The target was a cadherin-like domain-containing protein from Pseudomonadota.

Target sequence: MIPRTLSIDVTPVDDAFSDANEVLSTAEDTPLGGNVLTGTSSVDGAVNVTQFSVAGDLTVYNAGDTASIAGIGTLRIDANGDFSFIPTANYNGAVPVVTYTLSDGSSTDTSTLSIEVTPVDDAFSDANEV

Starting nanobody, numbered sequentially along the chain: EVQLVESGGGVVQPGGSLRLSCAASGFSISSYILYWYRQAAGIERELIASIFSFGDTFYVDSVKGRFTISRDNSENTMYLQMNSLRAEDTGLYYCAAGSYSSPIGYTPDDLDYWGQGTLVTVSS

Predicted starting complex, target first:
Amino acid sequence: MIPRTLSIDVTPVDDAFSDANEVLSTAEDTPLGGNVLTGTSSVDGAVNVTQFSVAGDLTVYNAGDTASIAGIGTLRIDANGDFSFIPTANYNGAVPVVTYTLSDGSSTDTSTLSIEVTPVDDAFSDANEV
Amino acid sequence: EVQLVESGGGVVQPGGSLRLSCAASGFSISSYILYWYRQAAGIERELIASIFSFGDTFYVDSVKGRFTISRDNSENTMYLQMNSLRAEDTGLYYCAAGSYSSPIGYTPDDLDYWGQGTLVTVSS
Repeated sequence: MIPRTLSIDVTPVDDAFSDANEVLSTAEDTPLGGNVLTGTSSVDGAVNVTQFSVAGDLTVYNAGDTASIAGIGTLRIDANGDFSFIPTANYNGAVPVVTYTLSDGSSTDTSTLSIEVTPVDDAFSDANEV
Repeated sequence: EVQLVESGGGVVQPGGSLRLSCAASGFSISSYILYWYRQAAGIERELIASIFSFGDTFYVDSVKGRFTISRDNSENTMYLQMNSLRAEDTGLYYCAAGSYSSPIGYTPDDLDYWGQGTLVTVSS
């Protein structure tokens, strides 16, 4: 029997999963792609993302859904762990923490994705500069 | 051998249109994020558009509404439709590809494959 909690089994012991929280950055006006399952392992088999949520948004997104983060950008995480973050033009700063749920078919765990959008100042950033 | 080859560049008048192609060989684009960069003389390459494996797109403000990135996985090719071209669009246009296997964003050093570039000149 596997106990059923409020959908998330977060453990300090890494017996079912070997996973790390992701802390990433991208420059302003630069999309970020990657895979949240990089370095993740499970003794029970292949690991998939089932759902994710964004801090401050009560919606629980299914893997493959796109979350719109008002004033910040859009985020999608697919079941294979591939993700995209597309920042809103000229935004810089922290993205609300993303919590995603992992499953290997037997057990679940959660992890986080933290993205920071760093400002970009350059000599050629504005066509009006002469 | 892995290659990305751009084509379709040329000379065009302001307000004109061009369509660039980026043909891949030696790997399948289907699981890659694809990018267009441009480089004006004396300036570092700048990202102008990208398209994710699932079809989501990104454009910098200077090209948004004028350029359209697309991909055709069955032809292993990415495209950039450029409309309403302006003098500031002049430059070398490069395609690039990055895998999802590690976080990939925004610097040329992070991307797996690069094309050699195709020249677009917008002038009277």

Every structure and every effect on binding described here was computed rather than measured.

Round 1, with binder Ser53 to Arg, Phe54 to Asp, Pro103 to Arg and Ile104 to Tyr, was worth a look because it greatly impaired predicted binding. In CDR2, Ser53 had made no lasting contact, while Phe54 had rested against target Arg76 and Ser84. In CDR3, Pro103 had leaned on target Leu24, and Ile104 had shared a backbone hydrogen bond with target Gly33. The variant could not be placed reliably, so the cause stayed unclear. The starting nanobody remained the working design.

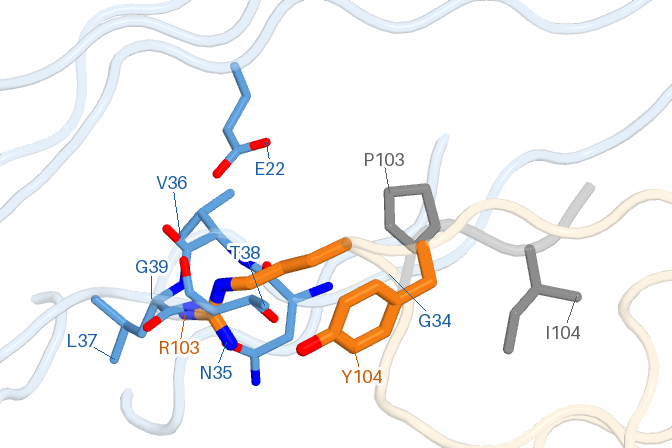
Pro103 to Arg and Ile104 to Tyr, overlaid on the earlier pose near target Glu22 and Gly34 through Gly39, with old side chains gray, new ones orange and target residues blue. In every panel, a dashed line is a polar contact in that particular model; only those that persist from model to model count as bonds in the text.

As far as predicted binding went, round 2's CDR3 pair, Ser102 to Phe and Ile104 to Leu, was highly detrimental. Ser102 had only grazed target Gly33 and Gly34, near the backbone bond made by Ile104. No convincing complex emerged, perhaps because a phenyl ring crowded that close approach of the two backbones.

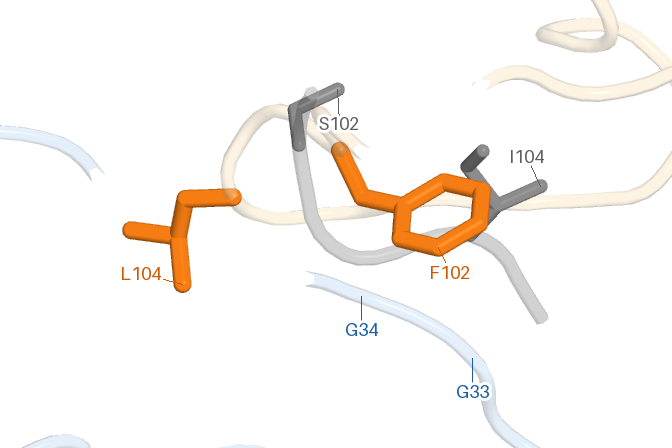
Ile104 to Leu and Ser102 to Phe, overlaid on the earlier pose beside target Gly33 and Gly34.

Benchmarked against the working design, round 3's Tyr100 to Lys and Ser101 to Leu variant ranked far lower for predicted binding. Tyr100 in CDR3 had lain against target Gly34 and Asp82 and paired its backbone with Asn35, while Ser101 had made a backbone hydrogen bond to target Thr38. Neither bond required a particular side chain, but the aromatic ring may have steadied the loop, since the variant found no dependable pose.

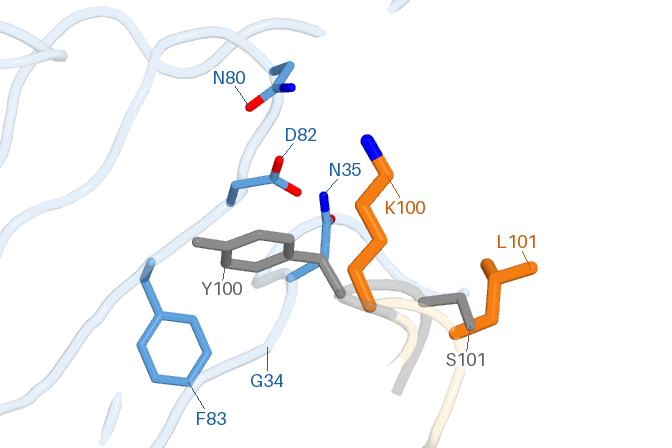
Tyr100 to Lys and Ser101 to Leu, overlaid on the earlier pose near target Gly34, Asn35 and Asp82.

Round 4 tried Asp56 to Ile, Ser101 to Asp, Ser102 to Lys and Ile104 to Val against the target: a predicted improvement. Asp56 in CDR2 had merely skimmed target Thr66, Arg76, Ser84 and Ile86, whereas Ile56 settled against Arg76 and Ile86. A branched hydrocarbon plausibly suited both the target isoleucine and the aliphatic stem of the arginine.

The CDR3 contacts actually thinned. Asp101 only brushed target Thr38, Lys102 had no stable partner, Val104 grazed target Leu24 without the Gly33 bond, and Tyr106 lost target Thr30. That made Ile56 the likeliest contributor, though it was not isolated. All four replacements entered the working design.

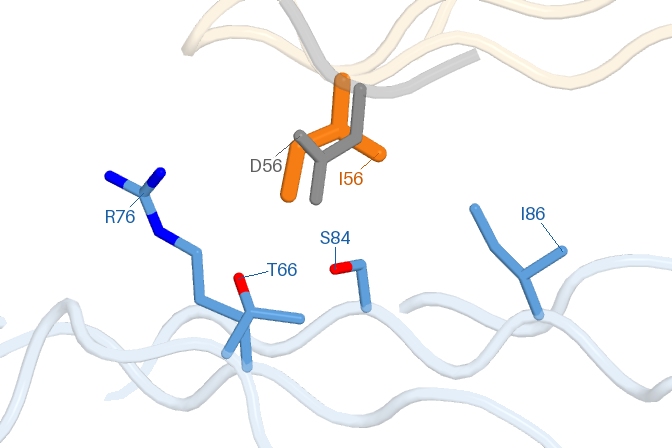
Asp56 to Ile beside target Thr66, Arg76, Ser84 and Ile86.

Flagging round 5, Ile33 to Leu with Phe52 to Val: predicted to be much looser than the working design. Binder Ile33 in CDR1 had contacted target Gly33, and Phe52 in CDR2 had covered target Pro31, Leu32, Gly33, Ser84 and Ile86. The variant had no well-defined placement. Valine was probably too small to span the two strands that the ring had bridged, although Leu33 may have contributed too.

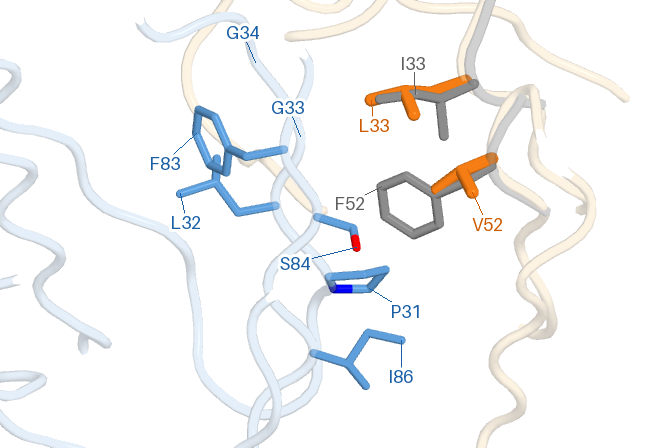
Phe52 to Val and Ile33 to Leu, overlaid on the earlier pose near target Pro31, Gly33, Ser84 and Ile86.

Round 6, Phe54 to Tyr with Gly105 to Leu, deserved a look because it sharply weakened modelled binding. Phe54 had been lying against target Arg76 and Asp78, and Gly105 in CDR3 had just reached target Ser25. No trustworthy pose resulted. Glycine permits tight spacing and unusual backbone angles, either of which leucine might have disrupted.

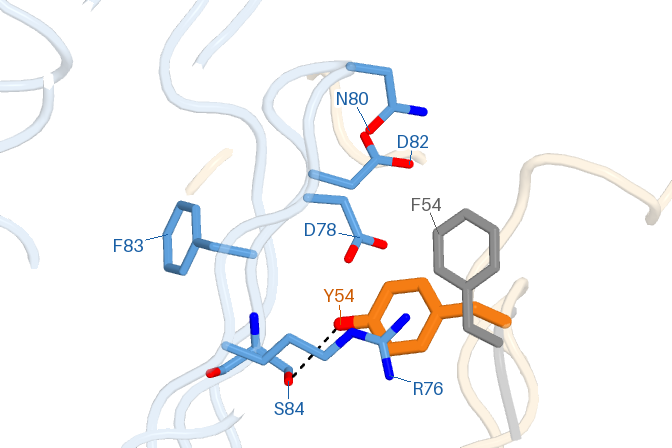
Phe54 to Tyr with target Arg76, Asp78, Asp82 and Ser84.

For predicted binding, round 7's Phe52 to Tyr, Ile56 to Leu, Tyr100 to Phe and Gly105 to Asn were strongly detrimental. The first three looked conservative, but they altered the side chains facing target Pro31, Ile86 and Asp82 all at once, while the fourth removed the CDR3 glycine again. Without a credible complex, their effects could not be separated.

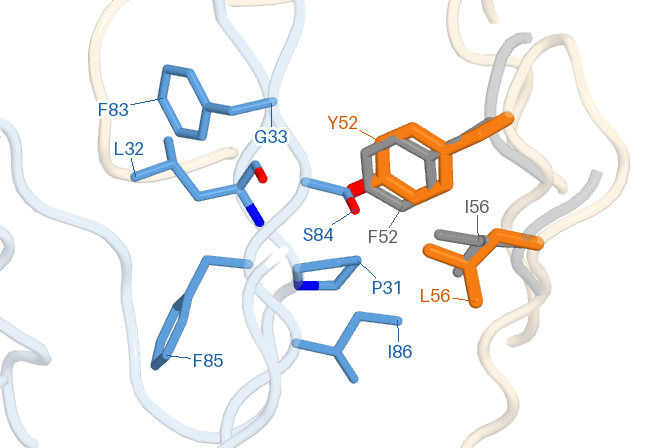
Phe52 to Tyr and Ile56 to Leu, overlaid on the earlier pose near target Pro31, Leu32, Ser84 and Ile86.

Compared with the working design, round 8's Phe54 to Glu and Pro108 to Leu variant ranked higher for predicted binding. Glu54 kept the contact with target Arg76 and added a hydrogen bond to Ser84, though it brought a negative charge close to Asp78. A carboxylate may have suited this polar patch well enough to offset that repulsion. Binder position 108 in CDR3 had no consistent contact before or after, but an indirect effect remained possible. Both replacements were carried forward.

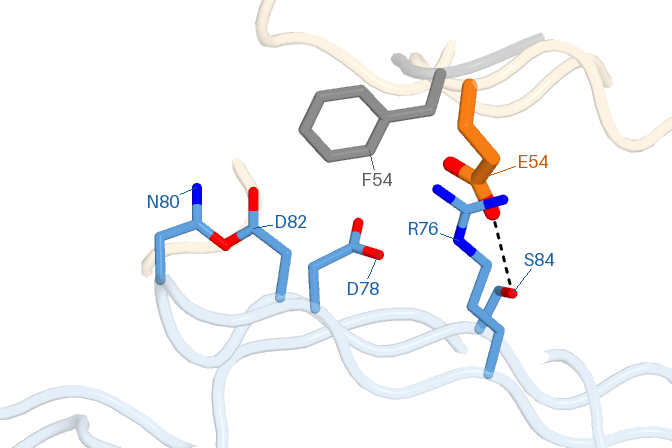
Phe54 to Glu among target Arg76, Asp78 and Ser84.

Round 9 put Ser28 to Thr and Tyr106 to Asp against the target: a predicted wash. Binder position 28 in CDR1 stayed out of the interface. Tyr106 in CDR3 had rested on target Ser25 and Thr26, whereas Asp106 only brushed Ala27 and Thr30, suggesting that the ring was dispensable. Neither replacement was kept.

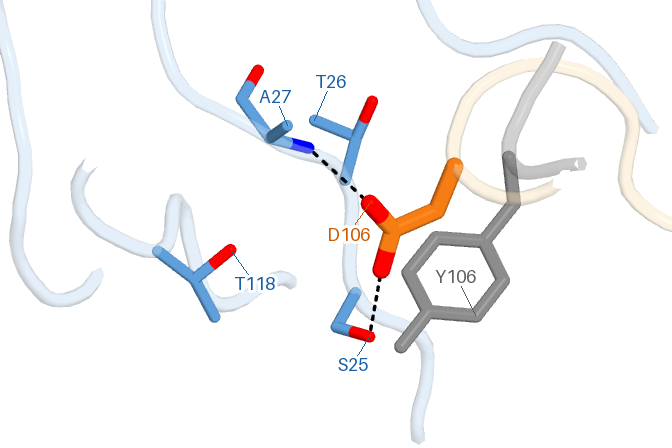
Tyr106 to Asp near target Ser25, Thr26 and Ala27.

Flagging round 10, Asp101 to Tyr with Gly105 to Ile: expected to bind far more loosely than the working design. In that design's model, Asp101 had a backbone hydrogen bond to target Thr38, and Gly105 lightly touched target Thr30 and Pro31. The variant failed to dock convincingly, which again suggested little tolerance for a side chain at 105, though Tyr101 could also have been responsible.

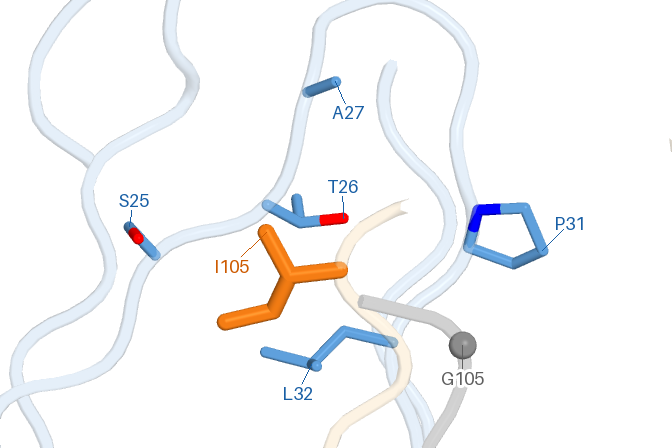
Gly105 to Ile, overlaid on the earlier pose near target Ser25, Thr26, Pro31 and Leu32.

Round 11, Ile56 to Asp with Val104 to Tyr, merited a look because it greatly reduced predicted binding. Val104 had by now regained the backbone bond to target Gly33, and Tyr104 preserved it. Asp56, however, exchanged the packing against target Arg76 and Ile86 for glancing contacts with Ser84 and Ile86. This supported a hydrophobic preference at 56, without excluding a cost from the tyrosine.

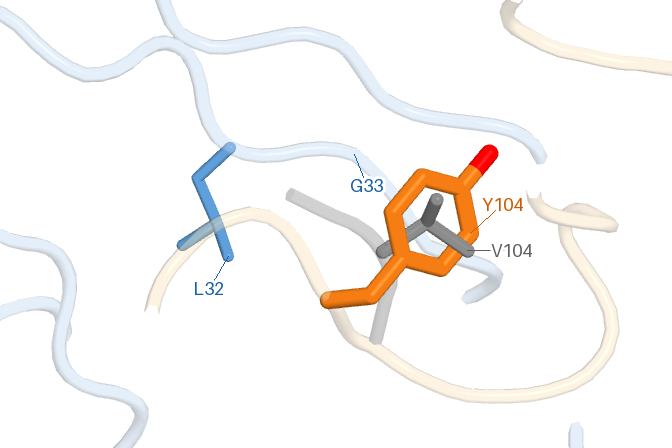
Val104 to Tyr beside target Leu32 and Gly33.

As far as modelled binding went, round 12's Tyr100 to Leu and Asp101 to Tyr were severely detrimental. The old residues had held the CDR3 backbone to target Asn35 and Thr38, with Tyr100 also against Gly34 and Asp82. The variant's placement was uncertain, so an aromatic ring one position along apparently could not stand in for the original.

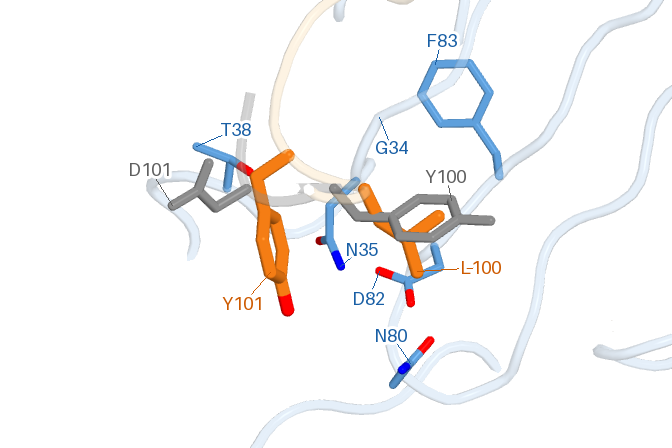
Tyr100 to Leu and Asp101 to Tyr, overlaid on the earlier pose near target Gly34, Asn35, Thr38 and Asp82.

Set against the working design, round 13's Glu54 to Lys, Gly98 to Lys, Lys102 to Ser and Val104 to Leu variant ranked far lower for predicted binding. Lys54 formed a salt bridge with target Asp78, but lost the Ser84 hydrogen bond and sat beside the positive Arg76. In CDR3, Lys98 and Ser102 only grazed target Gly33 and Thr38, respectively. Leu104 pressed against target Glu22, Leu24, Gly34 and Phe83 but gave up the Gly33 backbone bond.

The whole binder shifted, with its framework Leu47 gaining target Thr30 and its Pro103 losing target Leu24. The new contacts apparently did not compensate for the disturbed alignment.

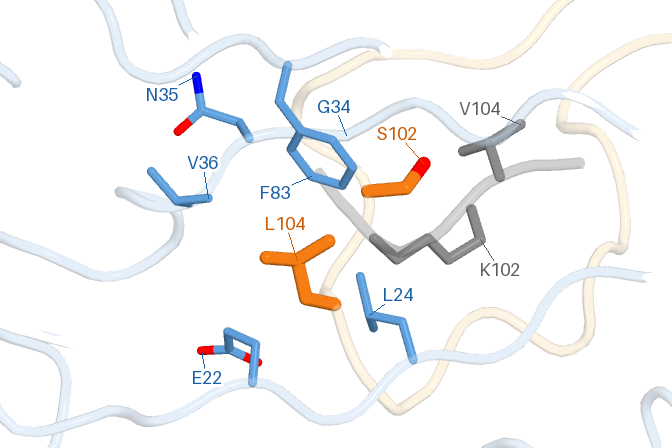
Val104 to Leu and Lys102 to Ser, with the old binder overlaid on the new pose, near target Glu22, Leu24, Gly34 and Phe83.

Round 14 tried Ser50 to Ile and Gly105 to Trp against the target: a large predicted impairment. Ser50 in CDR2 and Gly105 had both just reached target Pro31. No reliable pose was found, possibly because two much bulkier side chains could not fit around that proline.

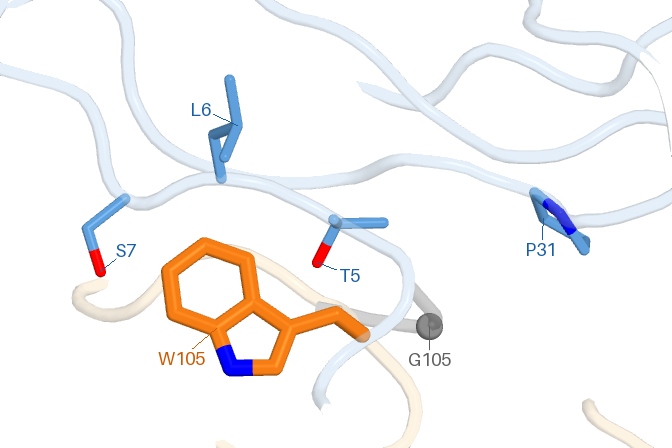
Gly105 to Trp with target Thr5, Leu6, Ser7 and Pro31.

Flagging round 15, Tyr106 to Asp with Thr107 to Asn: predicted to be much tighter than the working design. Where Tyr106 had leaned on target Ser25 and Thr26, Asp106 nestled against Thr26, Ala27 and Thr30. It also made a backbone hydrogen bond to Thr26 and a hydrogen bond to the backbone of Ala27, a role that suits a short carboxylate.

Binder position 107 had no lasting target contact with either side chain. Yet Asp106 had brought no gain in round 9, alongside Thr28 and with Thr107 intact, so Asn107 may have helped the loop present it. Both replacements were kept.

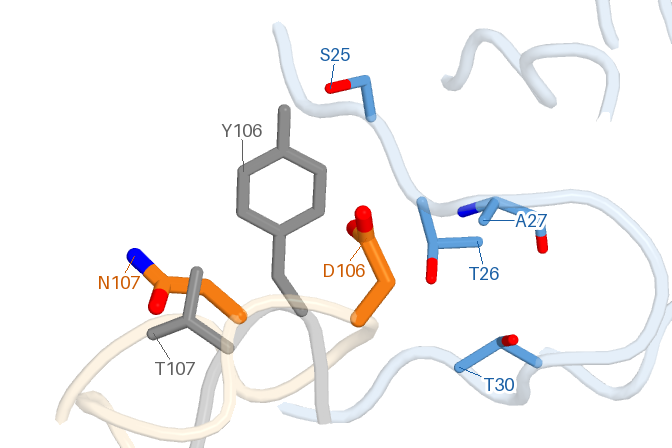
Tyr106 to Asp and Thr107 to Asn beside target Ser25, Thr26, Ala27 and Thr30.

Round 16, with Asp101 to Ser, Pro103 to His, Val104 to Gly and Asp106 to Tyr, was worth a look because it badly impaired predicted binding. Asp101 had only skimmed target Thr38, but the others had supplied the contact with target Leu24 and the hydrogen bonds to Gly33, Thr26 and Ala27. The variant had no clear pose. Losing proline and gaining glycine may have made CDR3 too flexible, on top of removing the Asp106 carboxylate.

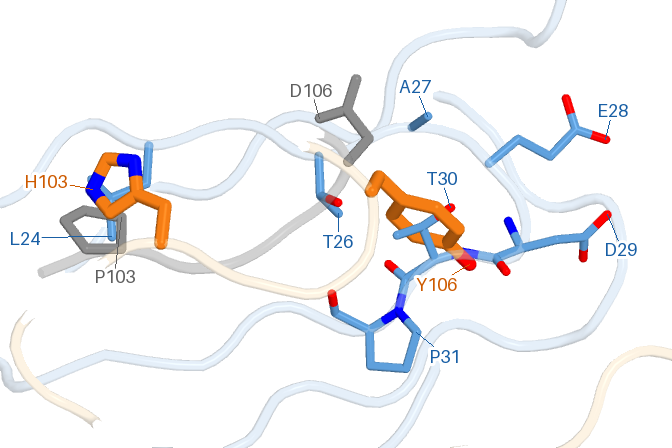
Asp106 to Tyr and Pro103 to His, overlaid on the earlier pose near target Leu24, Thr26, Ala27 and Thr30.

The best design overall came from round 15 and was predicted to bind far better than the start, with a confidently modelled interface. It carried Phe54 to Glu, Asp56 to Ile, Ser101 to Asp, Ser102 to Lys, Ile104 to Val, Tyr106 to Asp, Thr107 to Asn and Pro108 to Leu.

Final sequence: EVQLVESGGGVVQPGGSLRLSCAASGFSISSYILYWYRQAAGIERELIASIFSEGITFYVDSVKGRFTISRDNSENTMYLQMNSLRAEDTGLYYCAAGSYDKPVGDNLDDLDYWGQGTLVTVSS

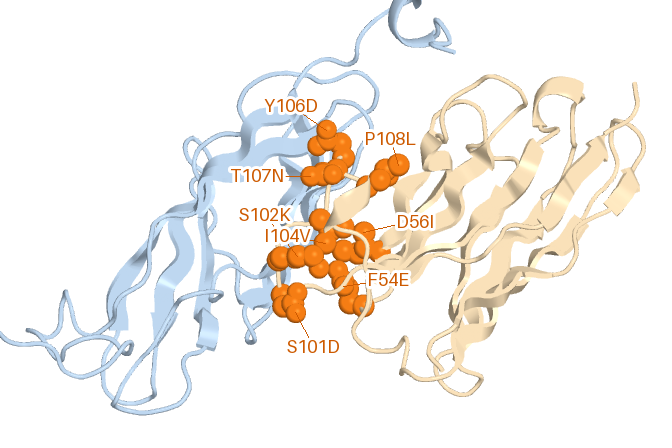
The whole final complex, with the target pale blue, the binder pale orange and the side chains that differ from the start as orange spheres.

The predictions favored a hydrophobic binder surface over target Pro31, Gly33 and Ile86, built from Ile33, Leu47, Phe52, Ile56 and Phe58, with Glu54 facing the polar target residues Arg76 and Ser84. In CDR3, they favored Tyr100 against target Gly34, Asn35 and Asp82, Pro103 on target Leu24, and a compact Val104 pairing its backbone with target Gly33. They also favored Asp106, accompanied by Asn107, for hydrogen bonding to target Thr26 and Ala27.

The changes to avoid were replacing binder Phe52, Tyr100 or Pro103, returning Asp to 56, and adding a side chain at Gly105. Each of those warnings came from combined replacements, so they are patterns in the predictions rather than isolated effects.